# Mutating a nanobody against ribonuclease P protein

The target was the protein component of bacterial ribonuclease P.

Target sequence: MLPKANRLQKEKEFERIFNAGRWGGGAFISLKYAKNEDGGRAKIGFMVGSKVAKSAVKRNAVKRKMREVVRLLNKKGKILGGLDIIFIAKPEILGKTYHEIEEDIKFALHKAKILK

Starting nanobody, numbered sequentially: QVQLQESGGGLVQAGGSLRLSCAASGSGSGGFFAGWYRQAPGKQREFVAISIFDLRVEAGSVKGRFTISRDNAKNTVYLQMNSLEPEDTAVYYCNVWNLFGTYWGQGTQVTVSA

Backbone model:
């Protein structure tokens, strides 16, 4: 799991990112990202809708894969600080392997110039 | 390039309803994500609602009153605005994005009179 200091939790935090942020993404992952106000640690959130899977178990499995990819990138210092990021799954993510998800997340972050 | 045509704005009394439409056309107009933002005079643009596939997110200030929806066959996104209040008076902008870029409409004025 991501460290608590790196988690988006409050509704107003999500609203700020939707207000101020930019869109990015890859083949089956989308992202919305914004500079945080204090230049501190990245706060990261994940959203998986019912179009990806009707089953909550399946949606949570997708979310766990995405979270683990991002956790490892963050642990390795690969994510640019001073940003808050929302990762959003597209329906095409269902059935993708961990490696495929990792590659698409890396592509999306690189294109957005967030990946070091 | 995506072109956006907004419609449905206007003058309405408090408590009334409006439905805004945003029709997307042109190269890349399929498979986009969409949202609505608004800007009142003298204020910063603020988030109203987004639609990412079946994921719907509305700002707290409009939750329960505004509903975003989409007609994929027409490449059109809608904002149903109910129980309108004078504080909802603003220019409403459609925002669309895909892998290749972000696009904004010209805006449609919504004015809610007391």
């Amino acid at each position: 799991m991501l460290p608590k200091a790196n988690r988006l939790q409050k509704e107003k935090e999500f609203e700020r990112i939707f207000n101020a942020g930019r869109w990015g993404g890859g083949a089956f992952i989308s992202l919305k990202y914004a500079k945080n106000e204090d230049g501190g640690r990245a706060k990261i959130g994940f959203m998986v809708g019912s179009k990806v899977a009707k089953s909550a178990v399946k949606r949570n499995a997708v979310k766990r894969k995405m979270r683990e990819v991002v956790r490892l990138l963050n642990k390795k210092g690969k994510i640019l600080g001073g940003l808050d990021i929302i990762f959003i799954a597209k329906p095409e993510i269902l059935g993708k392997t961990y490696h495929e998800i990792e590659e698409d997340i890396k592509f999306a972050l690189h294109k957005a110039k967030i990946l070091k | 390039q995506v072109q956006l045509q907004e419609s449905g704005g206007g003058l309405v009394q408090a408590g009334g309803s409006l439905r805004l439409s945003c029709a997307a056309s042109g190269s890349g107009s399929g498979g986009f994500f969409a949202g609505w933002y608004r800007q009142a005079p003298g204020k910063q643009r603020e988030f109203v609602a987004i639609s990412i596939f079946d994921l719907r997110v509305e700002a707290g200030s409009v939750k329960g009153r505004f509903t975003i929806s989409r007609d994929n066959a027409k490449n059109t996104v809608y904002l149903q605005m109910n129980s309108l209040e004078p504080e909802d008076t603003a220019v409403y902008y459609c925002n669309v994005w895909n892998l290749f870029g972000t696009y904004w409409g010209q805006g449609t004025q919504v004015t809610v009179s007391a």

All structures here were modeled, so every effect on binding is a prediction rather than a measurement.

## Trial 1

Binder Asp54 in CDR2, which touched target Gly49 and hydrogen-bonded to Ser50 and the Lys51 backbone, was mutated to Gly. With Gly54 in place, the nanobody was predicted to bind better and became the baseline for further mutations. Gly54 bonded to target Ser50 through its backbone, binder Phe53 gained a backbone bond to target Lys51, and binder Leu55 reached target Val48. Glycine's flexibility may have let the loop settle closer.

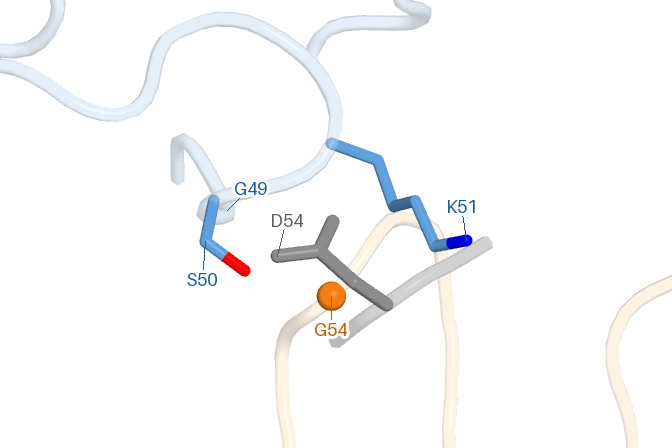
Asp54 to Gly, with the old residue gray, the new orange, and target Gly49, Ser50 and Lys51 blue. Only one of the repeated predictions is pictured each time, with dashes for its possible hydrogen bonds; only those that persist from model to model count as bonds in the text.

## Trial 2

Phe53 to Leu in CDR2 was paired with Trp97 to Tyr in CDR3. Phe53 had rested on target Ala89, Lys90 and Pro91, and Trp97 on target Trp23 and Gly24. The pair favored predicted binding and was kept. Leu53 lay against target Lys51, Val52 and Pro91 and added a backbone bond to Ser50. Tyr97 preserved its packing and hydrogen-bonded to the target's Gly24 backbone. Either new bond could have helped.

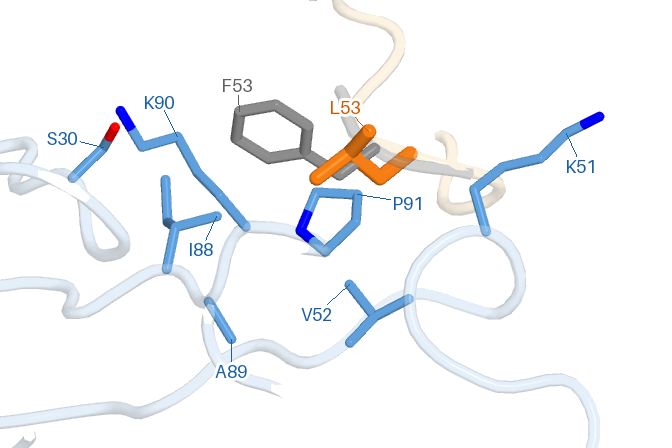
Phe53 to Leu near target Lys51, Val52, Lys90 and Pro91.

## Trial 3

In CDR2, Ile52, touching target Phe18 and Ile88, became Leu, and Leu53, touching target Lys51, Val52 and Pro91, became Asn. Carrying both, the nanobody was predicted to be a weaker binder than the baseline, which stood. Leu52 lost target Phe18, while Asn53 traded its packing for a hydrogen bond to the target's Ala89 backbone. The lost nonpolar contact probably outweighed the polar gain.

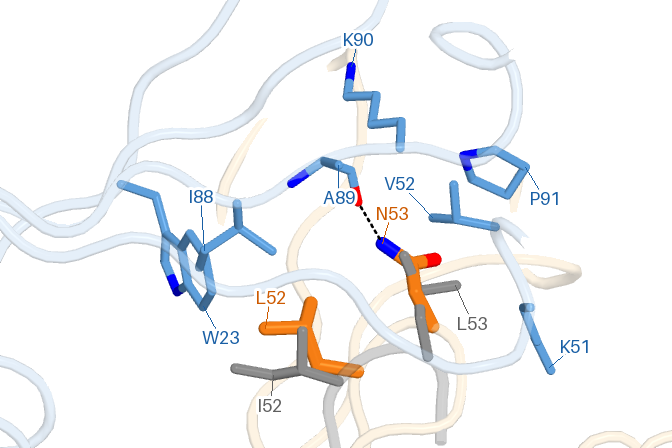
Leu53 to Asn and Ile52 to Leu near target Lys51, Ile88, Ala89 and Pro91.

## Trial 4

Leu99 in CDR3, which grazed target Gly26, became Trp. With this mutation, modeled binding was worse, so Leu stayed. The indole lay against target Gly26 and Ala27, added contact that did not explain the decline.

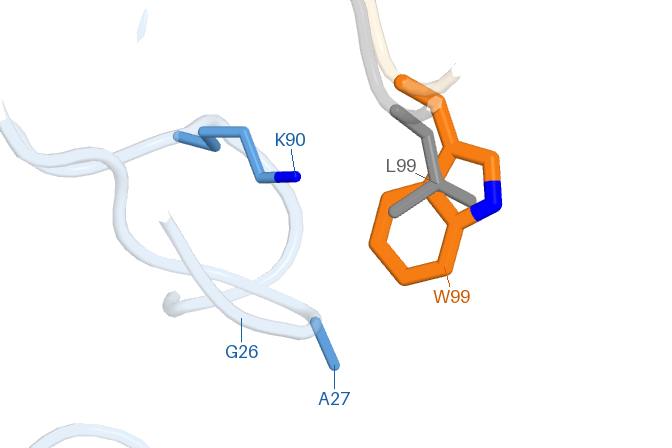
Leu99 to Trp near target Gly26, Ala27 and Lys90.

## Trial 5

Leu55 to Thr in CDR2 accompanied Asn95 to Tyr in CDR3. Leu55 had covered target Met47, Val48 and Gly49, while Asn95 brushed target Trp23. The pair strongly disfavored predicted binding and was dropped. The nanobody could not be placed reliably, though short, polar threonine may have been a poor substitute for leucine's packing.

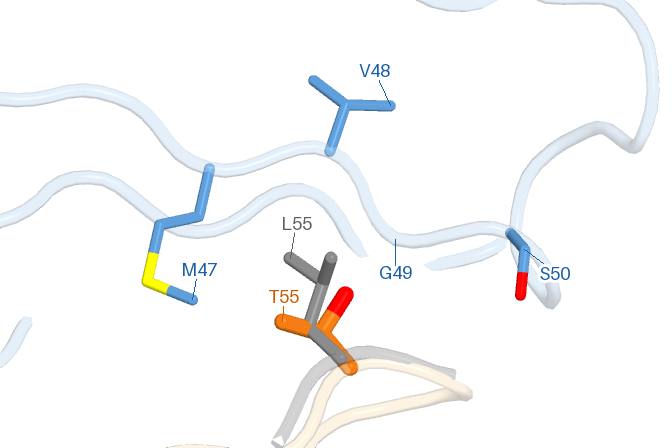
Leu55 to Thr near target Met47, Val48 and Gly49.

## Trial 6

Binder Leu55, on the target's Met47 to Gly49 stretch, became Met. Carrying Met55, the nanobody was expected to bind about as well as the baseline, so Leu remained. Methionine touched the same residues, suggesting that a similarly sized hydrophobic chain could do the same job.

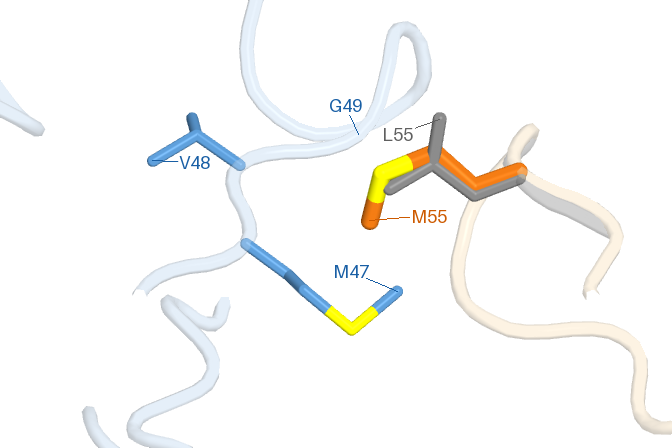
Leu55 to Met near target Met47, Val48 and Gly49.

## Trial 7

Binder Tyr97, which lay on target Trp23 and bonded to the Gly24 backbone, reverted to Trp. With Trp restored, predicted binding was far worse, and Tyr stayed. No dependable pose emerged. Losing the hydroxyl may have mattered, but the starting design had accommodated Trp97, so the effect probably depended on the altered CDR2.

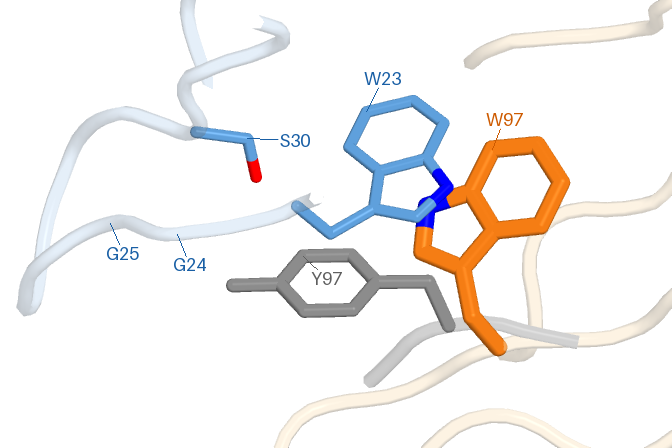
Tyr97 to Trp near target Trp23, Gly24 and Gly25.

## Trial 8

Ile52 to Gln and Val57 to Phe changed CDR2 residues that both touched target Phe18, with Ile52 also reaching target Ile88. The mutations disfavored computed binding and were discarded. Phe57 spread across target Glu11, Phe14, Glu15, Phe18 and Met47, but Gln52 made no lasting contact. The larger ring perhaps could not offset losing isoleucine's hydrophobic packing.

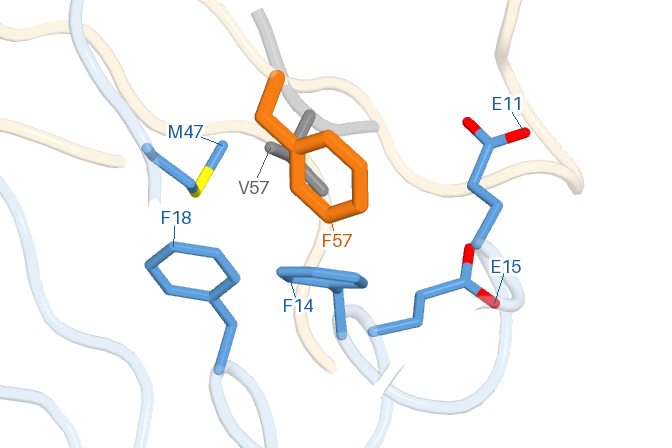
Val57 to Phe near target Phe14, Glu15, Phe18 and Met47.

## Trial 9

Phe33 in CDR1, against target Trp23, Ser30 and Ile88, became Tyr, while binder Ile52, against target Phe18 and Ile88, became Phe. Carrying both, the nanobody was predicted to be a far weaker binder, and the baseline held. Its placement was uncertain. Enlarging two residues beside target Ile88 may have crowded the site.

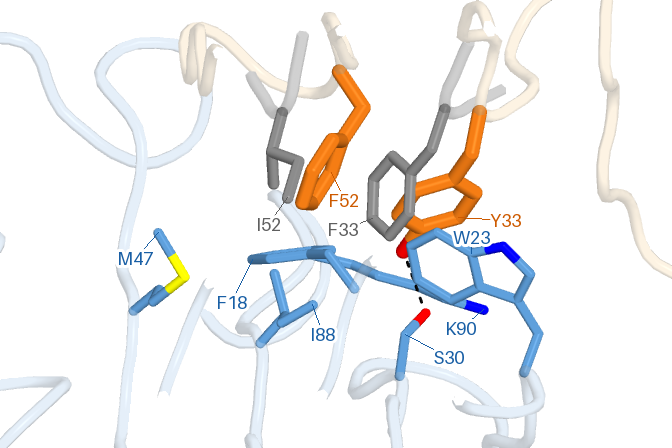
Ile52 to Phe and Phe33 to Tyr near target Phe18, Trp23, Ser30 and Ile88.

## Trial 10

Binder Asn95, at the edge of target Trp23, became Tyr on its own. With Tyr95 in place, predicted binding was worse, so Asn stayed. Contact remained marginal and offered no explanation. The steeper fall in trial 5 suggested that Thr55 had added its own penalty.

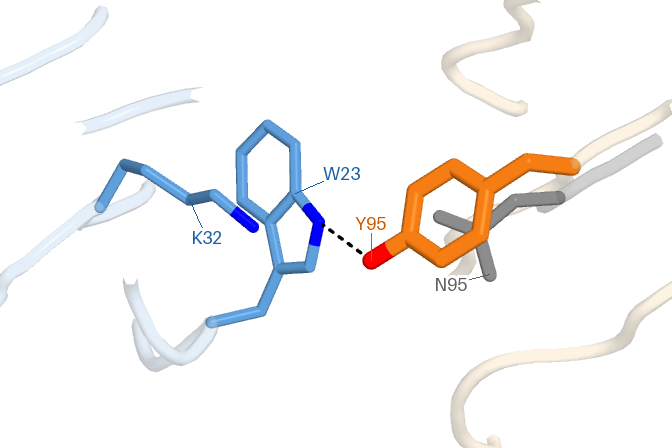
Asn95 to Tyr near target Trp23 and Lys32.

## Trial 11

Gly31 in CDR1, which had no stable target contact, became Asn, and Glu58 in CDR2, which skimmed target Glu15, became Tyr. The pair favored predicted binding and entered the baseline. Neither gained contacts. Removing a negative charge near target Glu15 may have helped, but neither mutation was tested alone.

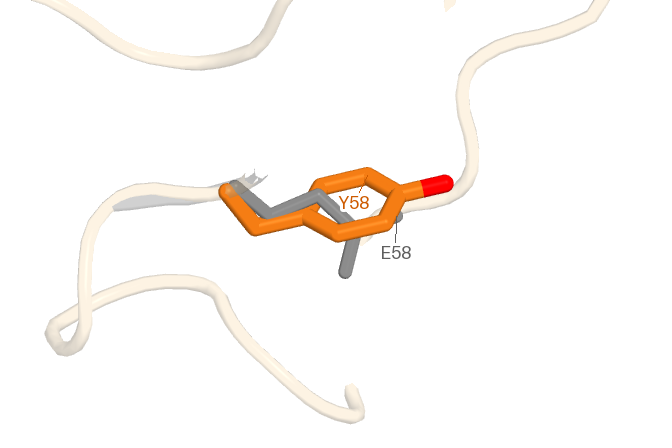
Glu58 to Tyr, with no target residue close enough to draw.

## Trial 12

Binder Leu53, resting on target Lys51 and Pro91 with backbone bonds to Ser50 and Lys51, became Ile. Carrying Ile53, the nanobody was modeled as a much weaker binder and was set aside. Those contacts survived and target Lys90 was added, leaving the loss unexplained. Isoleucine branches closer to the backbone and might have strained the loop.

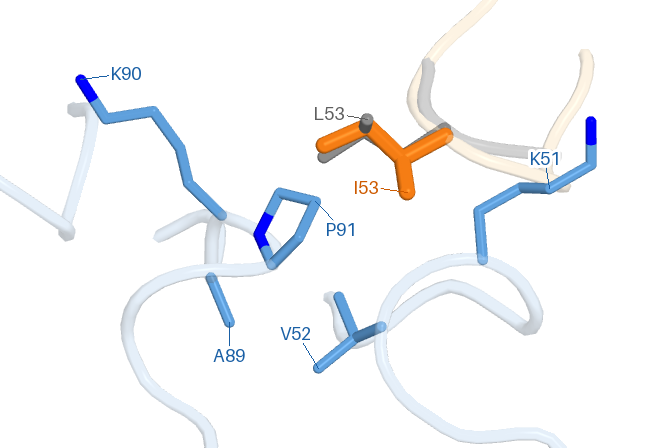
Leu53 to Ile near target Lys51, Lys90 and Pro91.

## Trial 13

Phe33 to Tyr was combined with Leu55 to Arg. Phe33 had touched target Trp23, Ser30 and Ile88, and Leu55 target Met47 and Gly49. With both in place, predicted binding was far worse, and neither was kept. Tyr33 exchanged contact with target Ile88 for a hydrogen bond to Ser30. Arg55 lost target Gly49 and approached target Lys63, making repulsion between positive charges a plausible cause.

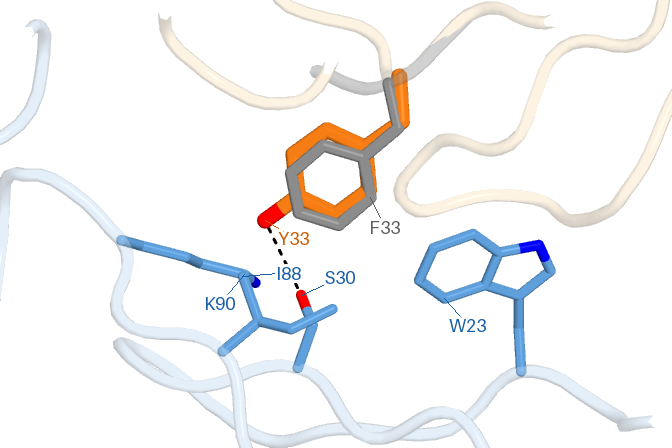
Phe33 to Tyr near target Trp23, Ser30 and Ile88.

## Trial 14

Thr102 in CDR3, in faint contact with target Trp23, became Leu. The mutation strongly disfavored modeled binding and was dropped. Leucine made equally little contact, so the interface did not account for the result.

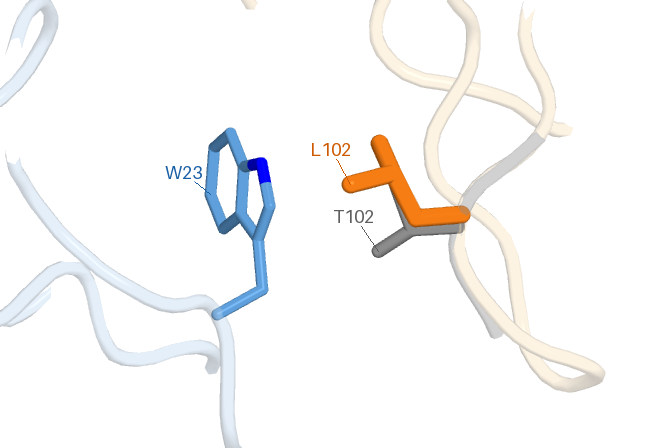
Thr102 to Leu near target Trp23.

## Trial 15

In CDR3, Asn95, now without steady target contact, became Pro, and Tyr97, engaging target Trp23 and the Gly24 backbone, became Asn. Carrying these, the nanobody was expected to bind far more weakly than the baseline, which remained. No reliable complex was obtained. Proline may have distorted the backbone, and asparagine probably lacked tyrosine's reach and packing surface.

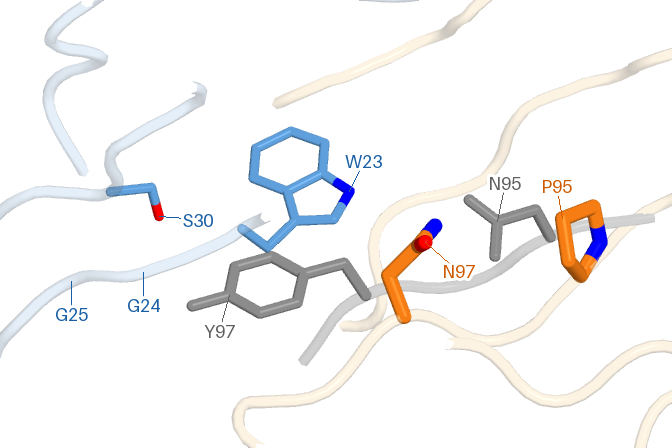
Tyr97 to Asn and Asn95 to Pro near target Trp23 and Gly24.

## Trial 16

Binder Phe33, on target Trp23, Ser30 and Ile88, and Ile50 in CDR2, on target Phe18 and Trp23, both became Trp. With these in place, computed binding was far worse, and both were discarded. Trp50 kept the same partners, Trp33 swapped target Ile88 for Lys90, and binder Leu53 lost its packing against target Lys51. The extra bulk may have shifted the binder.

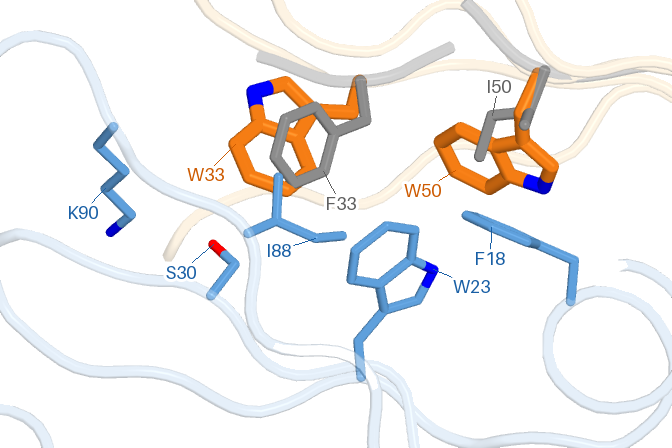
Phe33 to Trp and Ile50 to Trp near target Phe18, Trp23, Ile88 and Lys90.

## Trial 17

In CDR1, Gly30, which lacked a regular target partner, became Ser, and Phe33, on target Trp23, Ser30 and Ile88, became Tyr. The pair favored predicted binding and was carried forward. The new serine stayed unengaged, while Tyr33 left target Ile88 and hydrogen-bonded to target Ser30. That bond may have helped, though an indirect effect of the new serine remained possible. The losses in trials 9 and 13 thus probably owed more to Phe52 and Arg55.

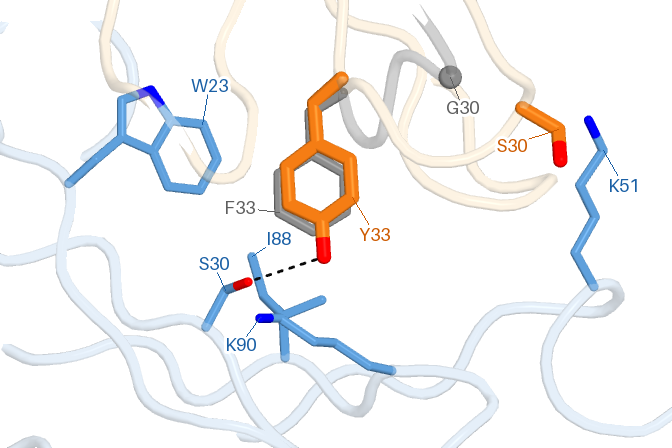
Phe33 to Tyr and Gly30 to Ser near target Trp23, Ser30 and Ile88.

## Trial 18

Leu99 in CDR3, by now without consistent target contact, became Asn. Carrying Asn99, the nanobody was predicted to be a stronger binder and became the baseline. Asparagine hydrogen-bonded to target Lys90, suggesting that a small polar group suited this spot better than Leu or Trp.

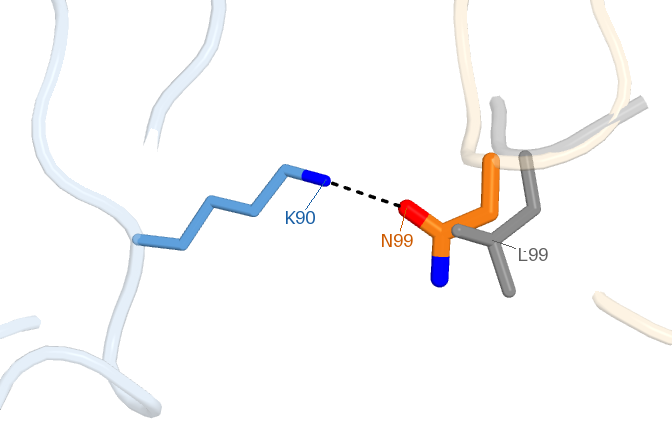
Leu99 to Asn near target Lys90.

## Trial 19

Binder Leu53, still against target Lys51 and Pro91, became Ile in the updated baseline. With Ile53 in place, predicted binding was again far worse, so Leu stayed. Isoleucine reached target Lys90 but lost the backbone bond to Ser50. That bond had survived in trial 12, so side-chain shape seemed the likelier common cause.

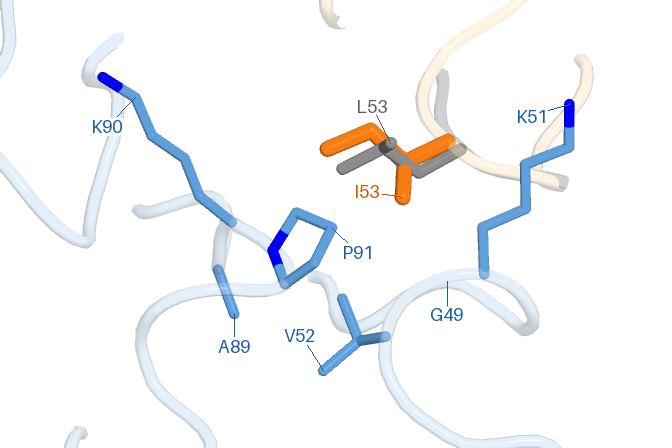
Leu53 to Ile near target Gly49, Lys51, Lys90 and Pro91.

## The resulting design

The best design came from trial 18 and was predicted to bind far better than the start, with a confidently modeled interface. It carried Gly30 to Ser, Gly31 to Asn, Phe33 to Tyr, Phe53 to Leu, Asp54 to Gly, Glu58 to Tyr, Trp97 to Tyr and Leu99 to Asn.

Final sequence: QVQLQESGGGLVQAGGSLRLSCAASGSGSSNFYAGWYRQAPGKQREFVAISILGLRVYAGSVKGRFTISRDNAKNTVYLQMNSLEPEDTAVYYCNVYNNFGTYWGQGTQVTVSA

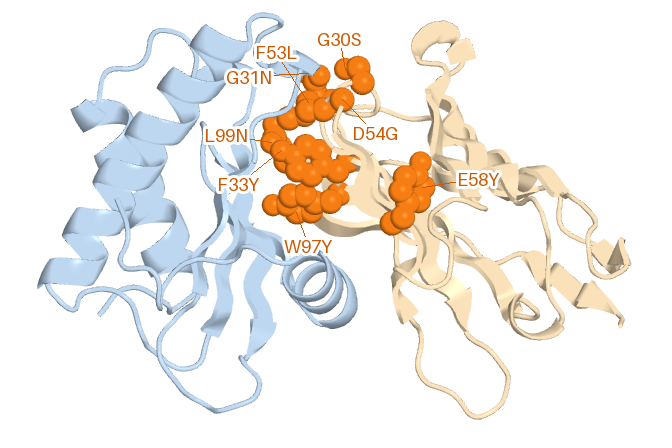
The final complex, with the target pale blue, the binder pale orange and the mutated side chains as orange spheres.

## What this target wants

The predictions favored medium-sized hydrophobic residues, binder Ile50, Ile52 and Val57, around target Phe18. Binder Tyr33 and Tyr97 set their rings against target Trp23 while hydrogen-bonding nearby. In CDR2, the preferred residues were Leu53, Gly54 and Leu or Met at 55, and in CDR3 a polar Asn99 facing target Lys90. The framework, never varied, supplied hydrogen bonds through Tyr37, Phe47 and Gly60, plus a salt bridge from binder Lys63 to target Glu11.

The predictions disfavored binder Ile53, Tyr95, Trp99, Leu102 and a return to Trp97. On the less certain evidence of paired mutations, they also argued against replacing Ile52, placing Thr or Arg at 55, combining Pro95 with Asn97, or filling positions 33 and 50 with Trp.